Designing a minibinder against ribosomal protein uS3

The surface we are looking at ran from a helix, where leucines lay beside charged side chains, across strands bearing aromatic and polar groups, and out to neighbouring loops. It belonged to uS3, a protein of the small ribosomal subunit of Desulfitobacterium hafniense.

The target sequence was: MGQKVNPKGLRVGIIRDWEGRWFADKNYLELLHEDLKVRKFVKTKLQQAGVPKVEIERAANRVKVSIYAAKPGIVIGRGGTEVENLRKQLEAMTGKQVAVNIVEVKKPELDAQLVAESVAQQLEKRVSFRRAMKQTVQRTMRQGGQGIKISCSGRLGGAEIARTEWYSEGKVPLHTLRADIDYGFAEANTTYGKIGVKVWIYKGEVLPAKKVAQVEGGK

The starting binder, 68 residues long, was: SREERQTMIEDLFVLIFELIRYNRRYGASRDNRRYLRFLFRLVRRLIREIGGDAELEEIYEMFLRAAQ

The predicted pose of the binder on its target:
Amino acid sequence: MGQKVNPKGLRVGIIRDWEGRWFADKNYLELLHEDLKVRKFVKTKLQQAGVPKVEIERAANRVKVSIYAAKPGIVIGRGGTEVENLRKQLEAMTGKQVAVNIVEVKKPELDAQLVAESVAQQLEKRVSFRRAMKQTVQRTMRQGGQGIKISCSGRLGGAEIARTEWYSEGKVPLHTLRADIDYGFAEANTTYGKIGVKVWIYKGEVLPAKKVAQVEGGK
Amino acid sequence: SREERQTMIEDLFVLIFELIRYNRRYGASRDNRRYLRFLFRLVRRLIREIGGDAELEEIYEMFLRAAQ
Repeated sequence: MGQKVNPKGLRVGIIRDWEGRWFADKNYLELLHEDLKVRKFVKTKLQQAGVPKVEIERAANRVKVSIYAAKPGIVIGRGGTEVENLRKQLEAMTGKQVAVNIVEVKKPELDAQLVAESVAQQLEKRVSFRRAMKQTVQRTMRQGGQGIKISCSGRLGGAEIARTEWYSEGKVPLHTLRADIDYGFAEANTTYGKIGVKVWIYKGEVLPAKKVAQVEGGK
Repeated sequence: SREERQTMIEDLFVLIFELIRYNRRYGASRDNRRYLRFLFRLVRRLIREIGGDAELEEIYEMFLRAAQ
């Protein structure tokens, strides 16, 4: 398990610092740990489905996990077997009763997290960062986006000194109180180090997501 | 370690964003408001621990405004 970051060591070091120095209420630390663990597990297991985000809702001893997927069929599996297996794994992981909702991402070009992941993947394949940003911005605007900003930070183009470049089109009213801004972040692992990709997409009003399928933990 | 902390900051931003959207749609419970404050305090601490970062501070302020 020779890793640059030891997952157990990272978890332990961060948690100990917070409990010992900053926070008396360890319930929030336990919730944070569980949130991160659930999210990491789901995104890793369902990588092929394209999962931009995982929402977690808690009420008493129940956890509702809403999985946003570009390809919800991969999450559900034939006859619902894959999603039922996932639900059972999450129940084992959390010790709580888990319900799983699957939400389709109908326009991936308007989802900031999927856009960020797409750009990061292009950078890992050595596509020019300027080309990746400009083409992605154009694609989002063609699909009806009201505005988009993409920021790439790191050793862009393999440069020795890290820098940040960004490109935007349309309105990205970051200072408007009621503007609905979708935000996404992804990292590209390049031979020169990591490049951080941040994406903001202006959505206008809040757009409710539609459910594709639901799996309840026996309830 | 700086890369590890920056990755944690970005993960926390995702959680903050999801909670803000949840609270806007369904109303913020007392527990959700307290959890959100905890996440903001934690992010602020981590940004300071890496020596500050102007872009991360801008994103932090964007979310802080959105949480109002």

Nothing here was measured: the structures and all effects on binding are a prediction model's guesses, presumably sensible ones. A script chose each change and applied it to the best design so far. At the outset, the model could not place the binder on the target with confidence.

The first trial was F17Q, in the binder's first helix, and predicted affinity increased greatly. The binder now had a defined position, with Q17 lying against target Y183 and hydrogen bonding to its backbone. A glutamine amide can pair with an exposed strand backbone, which a phenylalanine ring cannot do, and that may have fixed the helix in place. F17Q was carried forward.

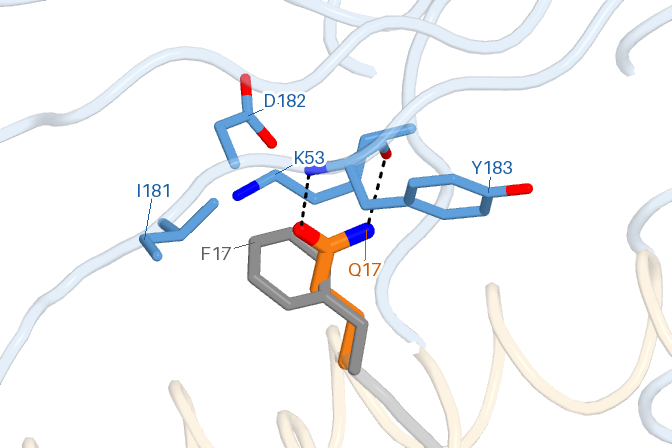
F17Q is shown with target K53, I181, D182 and Y183, with the old side chain in gray, the new one in orange and target residues in blue. Dashes in these pictures mark polar contacts in a single prediction; a bond that most other predictions lack is treated as absent in the text.

Next, F13R+E18T came out far behind in the prediction and was dropped. Binder F13 had rested on target Y183, while binder E18 had formed a salt bridge with target R39, touched K53 and hydrogen bonded to the backbone of V54. Afterwards there was no reliable placement. Exchanging an aromatic contact for a charge was a plausible cause, but this trial could not separate the two changes.

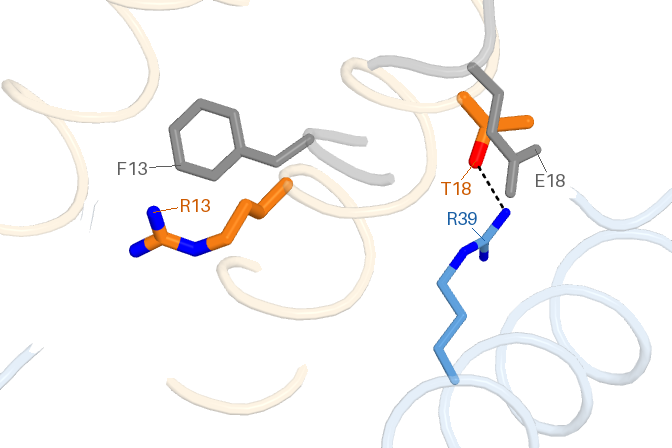
F13R+E18T is shown with target R39, the old binder laid onto the new pose.

E4M left predicted affinity about where it was. Neither glutamate nor methionine at this early position in the first helix held a lasting contact with the target, so the extra hydrophobic surface presumably had little to cover. It was not kept.

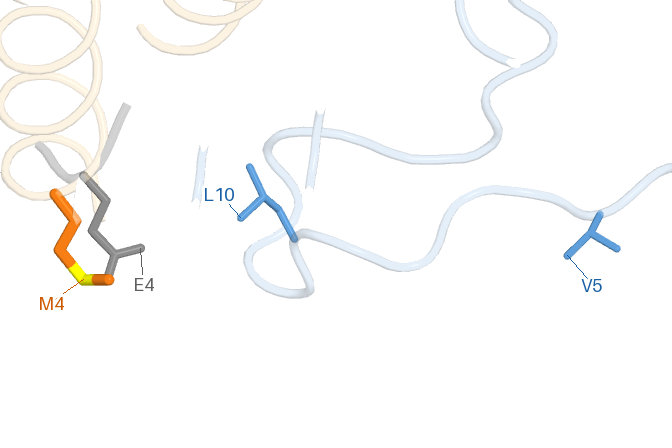
E4M is shown with target V5 and L10.

In the third helix, R65M came out level in the prediction and was also set aside. The arginine had lain against target H175 and L177, hydrogen bonding to H175 and the backbone of L174. Methionine gave up those bonds but touched H175, T176 and L177, so nonpolar contact with this target loop may have made up the difference.

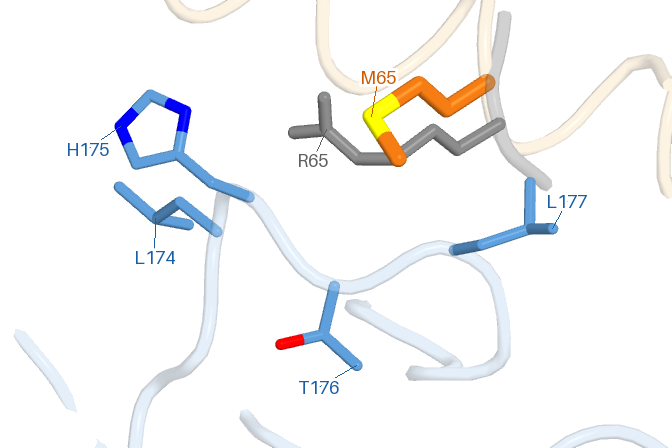
R65M is shown with target L174, H175, T176 and L177.

With R5K+E18T, predicted affinity increased. Binder R5 had had no consistent partner, and K5 only grazed target I14. At binder position 18, threonine lost the salt bridge to target R39 and the backbone bond to V54, and sat against K53 and E55. Meanwhile, binder D11 took up a salt bridge with target R39.

Removing a negative charge near target E55, while R39 found another partner, may have helped, though neither change was tested alone. Since E18T was tolerated here, F13R became the likelier cause of the earlier loss. Both R5K and E18T joined F17Q in the best design so far.

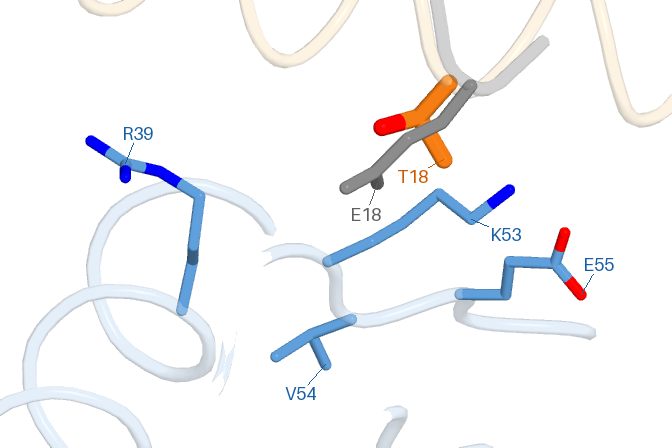
E18T is shown with target R39, K53, V54 and E55.

S1G+F38A made no real difference to predicted affinity and was not retained. At the binder's tip, serine had made no stable contact, and glycine just brushed target L10. In the second helix, binder F38 had covered target Y28, L29 and L32, whereas alanine touched F23. You might expect losing that ring to cost something. New contacts elsewhere, such as binder M8 with target I15, may have compensated.

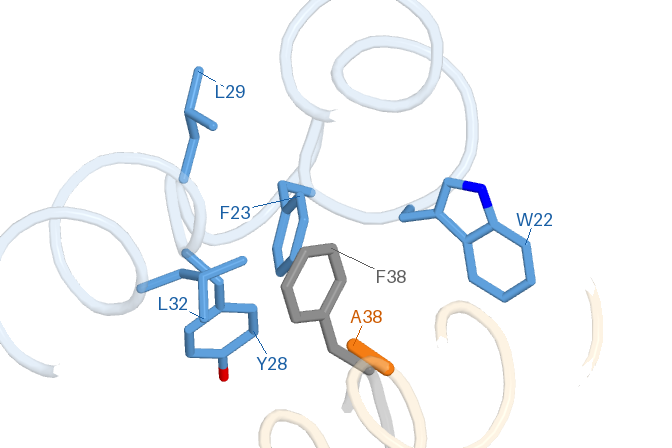
F38A is shown with target W22, F23, Y28, L29 and L32.

The pair Q6R+T7R finished about even in the prediction. Neither original residue had engaged the target steadily, and binder R6 still did not. Binder R7 reached target E187 but also came near the positive K194, so attraction and repulsion may have cancelled. The pair was left out.

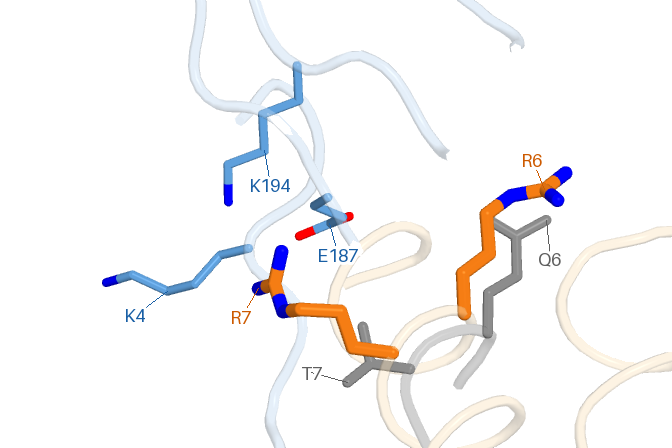
Q6R+T7R is shown with target K4, E187 and K194.

Then came Q17I, and predicted affinity decreased sharply. Where glutamine had bonded to the backbone of target Y183, isoleucine left the model unable to settle on a binding position. Both an aromatic and a branched hydrophobic side chain had now given that result, which suggested that this site needed the hydrogen bond. The binder kept Q17.

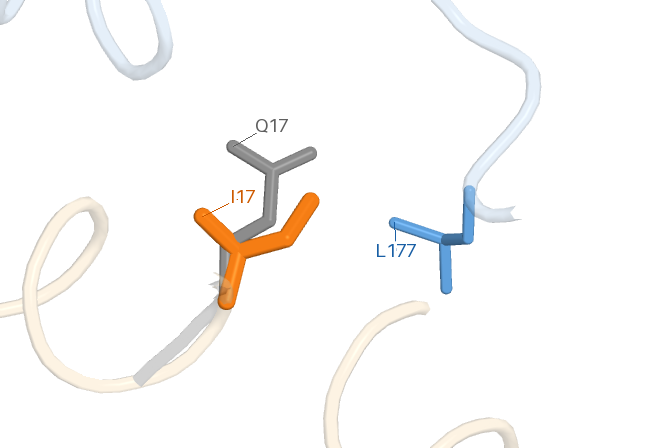
Q17I is shown with target L177, the old binder laid onto the new pose.

After D11E, predicted affinity was essentially unchanged. The aspartate's salt bridge to target R39 gave way to glancing contact with L36 and R39. Elsewhere, binder R21 gained a hydrogen bond to the backbone of target I181, perhaps offsetting the loss. The aspartate stayed.

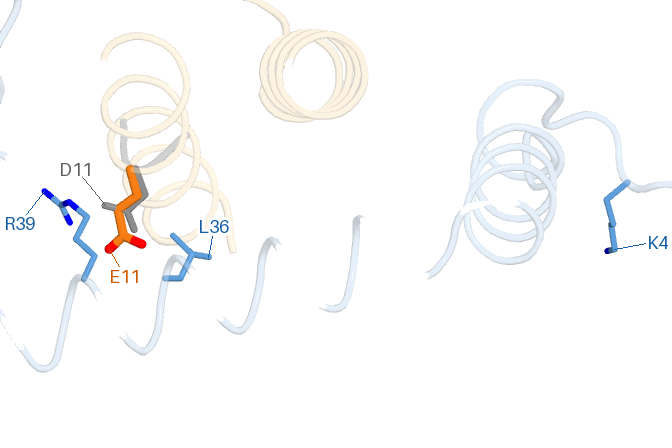
D11E is shown with target K4, L36 and R39.

E4I came out neither ahead nor behind in the prediction and was not adopted. In this background the glutamate only skimmed target K4, and isoleucine found no regular partner. As with methionine, binder position 4 seemed to contribute little.

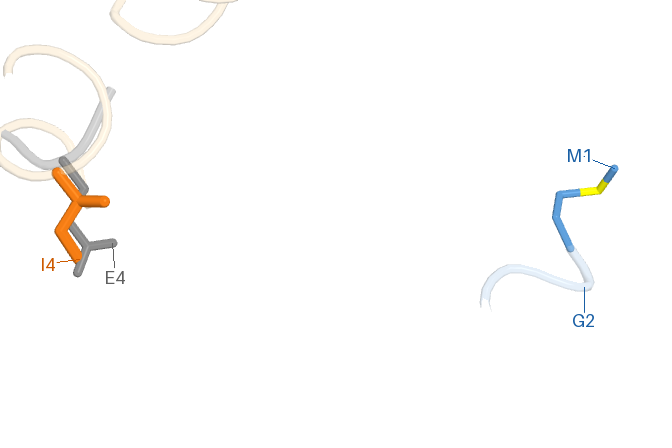
E4I is shown with target M1 and G2.

R65Y fell slightly behind in the prediction, so arginine remained. Tyrosine still lay against target H175 and L177, but without the arginine's hydrogen bonds or the contact with T176 that methionine had made. The salt bridge from binder D11 to target R39 also disappeared. A rigid ring may have fitted this loop less comfortably than a flexible chain.

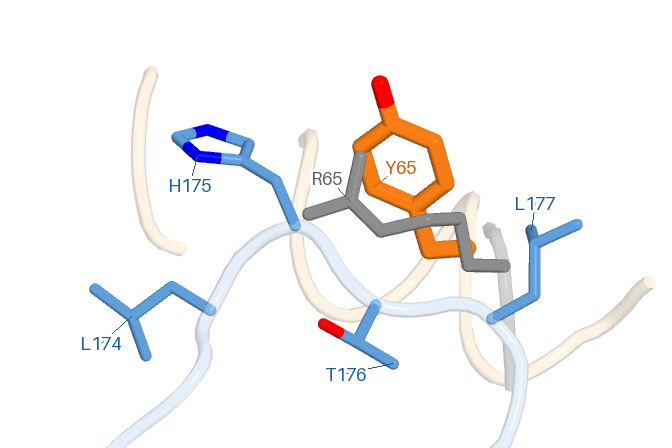
R65Y is shown with target L174, H175, T176 and L177.

For R21K+R65L, predicted affinity held about steady. Binder R21 had formed salt bridges with target D180 and D182, and lysine retained only the one to D182. Leucine behaved like methionine, losing the hydrogen bonds while touching target H175, T176 and L177. The backbone of binder Y26 and G27 also gained hydrogen bonds to target E216. Gains and losses apparently balanced, and neither change was kept.

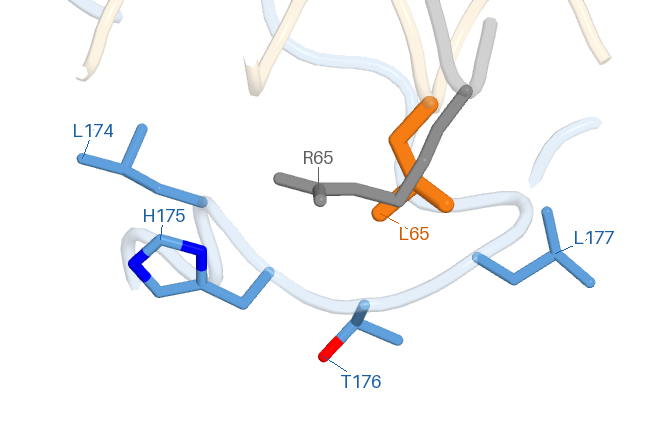
R65L is shown with target L174, H175, T176 and L177.

M8E brought a large decrease in predicted affinity and was discarded. The methionine had rested on target L36. Glutamate instead met target G9 and L10, hydrogen bonding to the backbone of L10. Further along the helix, binder E10 lost target Y183, and binder D11 and V14 lost target R39. A charge was probably a poor match for the leucine surface, and the disturbance seemed to spread along the interface.

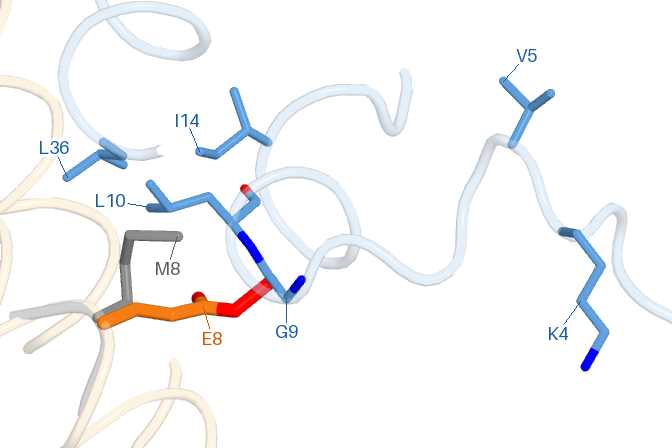
M8E is shown with target K4, V5, G9, L10, I14 and L36.

V14N came out slightly ahead in the prediction. Valine had simply leaned on target R39, whereas asparagine hydrogen bonded to R39 and to the backbone of target P52. An amide can both donate and accept hydrogen bonds, which likely suited this polar spot. Binder L39 also gained contact with target L32, while binder L15 lost target L36 and binder T18 lost target K53. The change was kept.

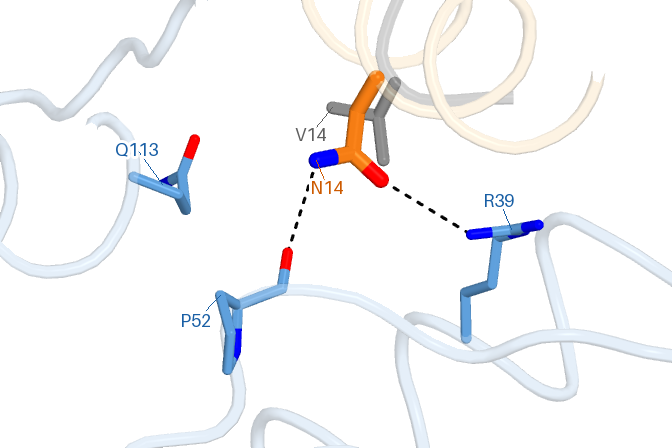
V14N is shown with target R39, P52 and Q113.

The best design overall therefore carried R5K+V14N+Q17 in place of F17, together with E18T. It came out far ahead of the start in the prediction, with a confidently modelled interface.

Its sequence was: SREEKQTMIEDLFNLIQTLIRYNRRYGASRDNRRYLRFLFRLVRRLIREIGGDAELEEIYEMFLRAAQ

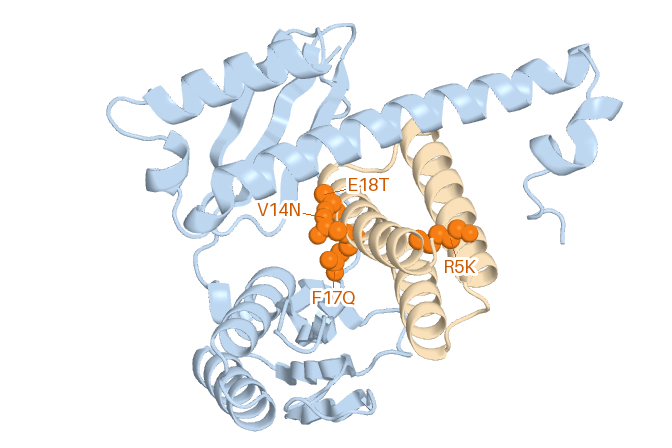
The whole final complex is shown with the target in pale blue, the binder in pale orange and the side chains that differ from the start as orange spheres.

So what did this target want? The predictions favored a first helix with amides where the target offered backbone: above all glutamine at binder position 17, facing target Y183, and more modestly asparagine at 14, facing target R39 and P52. Around them they favored hydrophobic contact, with binder M8 on target L36 and, less certainly, binder F13 on target Y183. Threonine at binder position 18 was favored in company with lysine at 5.

The rest of the modelled interface was less thoroughly tested. Positive binder residues R21, R24 and R25 met the target's acidic D180, D182 and E55. In the second helix, binder Y35, F38 and L39 covered the patch around target Y28 and L32, although the F38 ring appeared dispensable. In the third, hydrophobic binder I59, M62 and F63 covered the area around target Y183 and W200, and binder E55 paired with target K198. Binder position 65 accepted arginine, methionine or, in a paired change, leucine.

The predictions argued strongly against a hydrophobic side chain at binder position 17 or a negative charge at 8, probably against arginine at 13, and mildly against tyrosine at 65. The changes tried at binder positions 1, 4, 6 and 7 offered no predicted gain. What the predictions favored most was polar side chains that reached the target's backbone, with the neighbouring hydrophobic contacts left in place.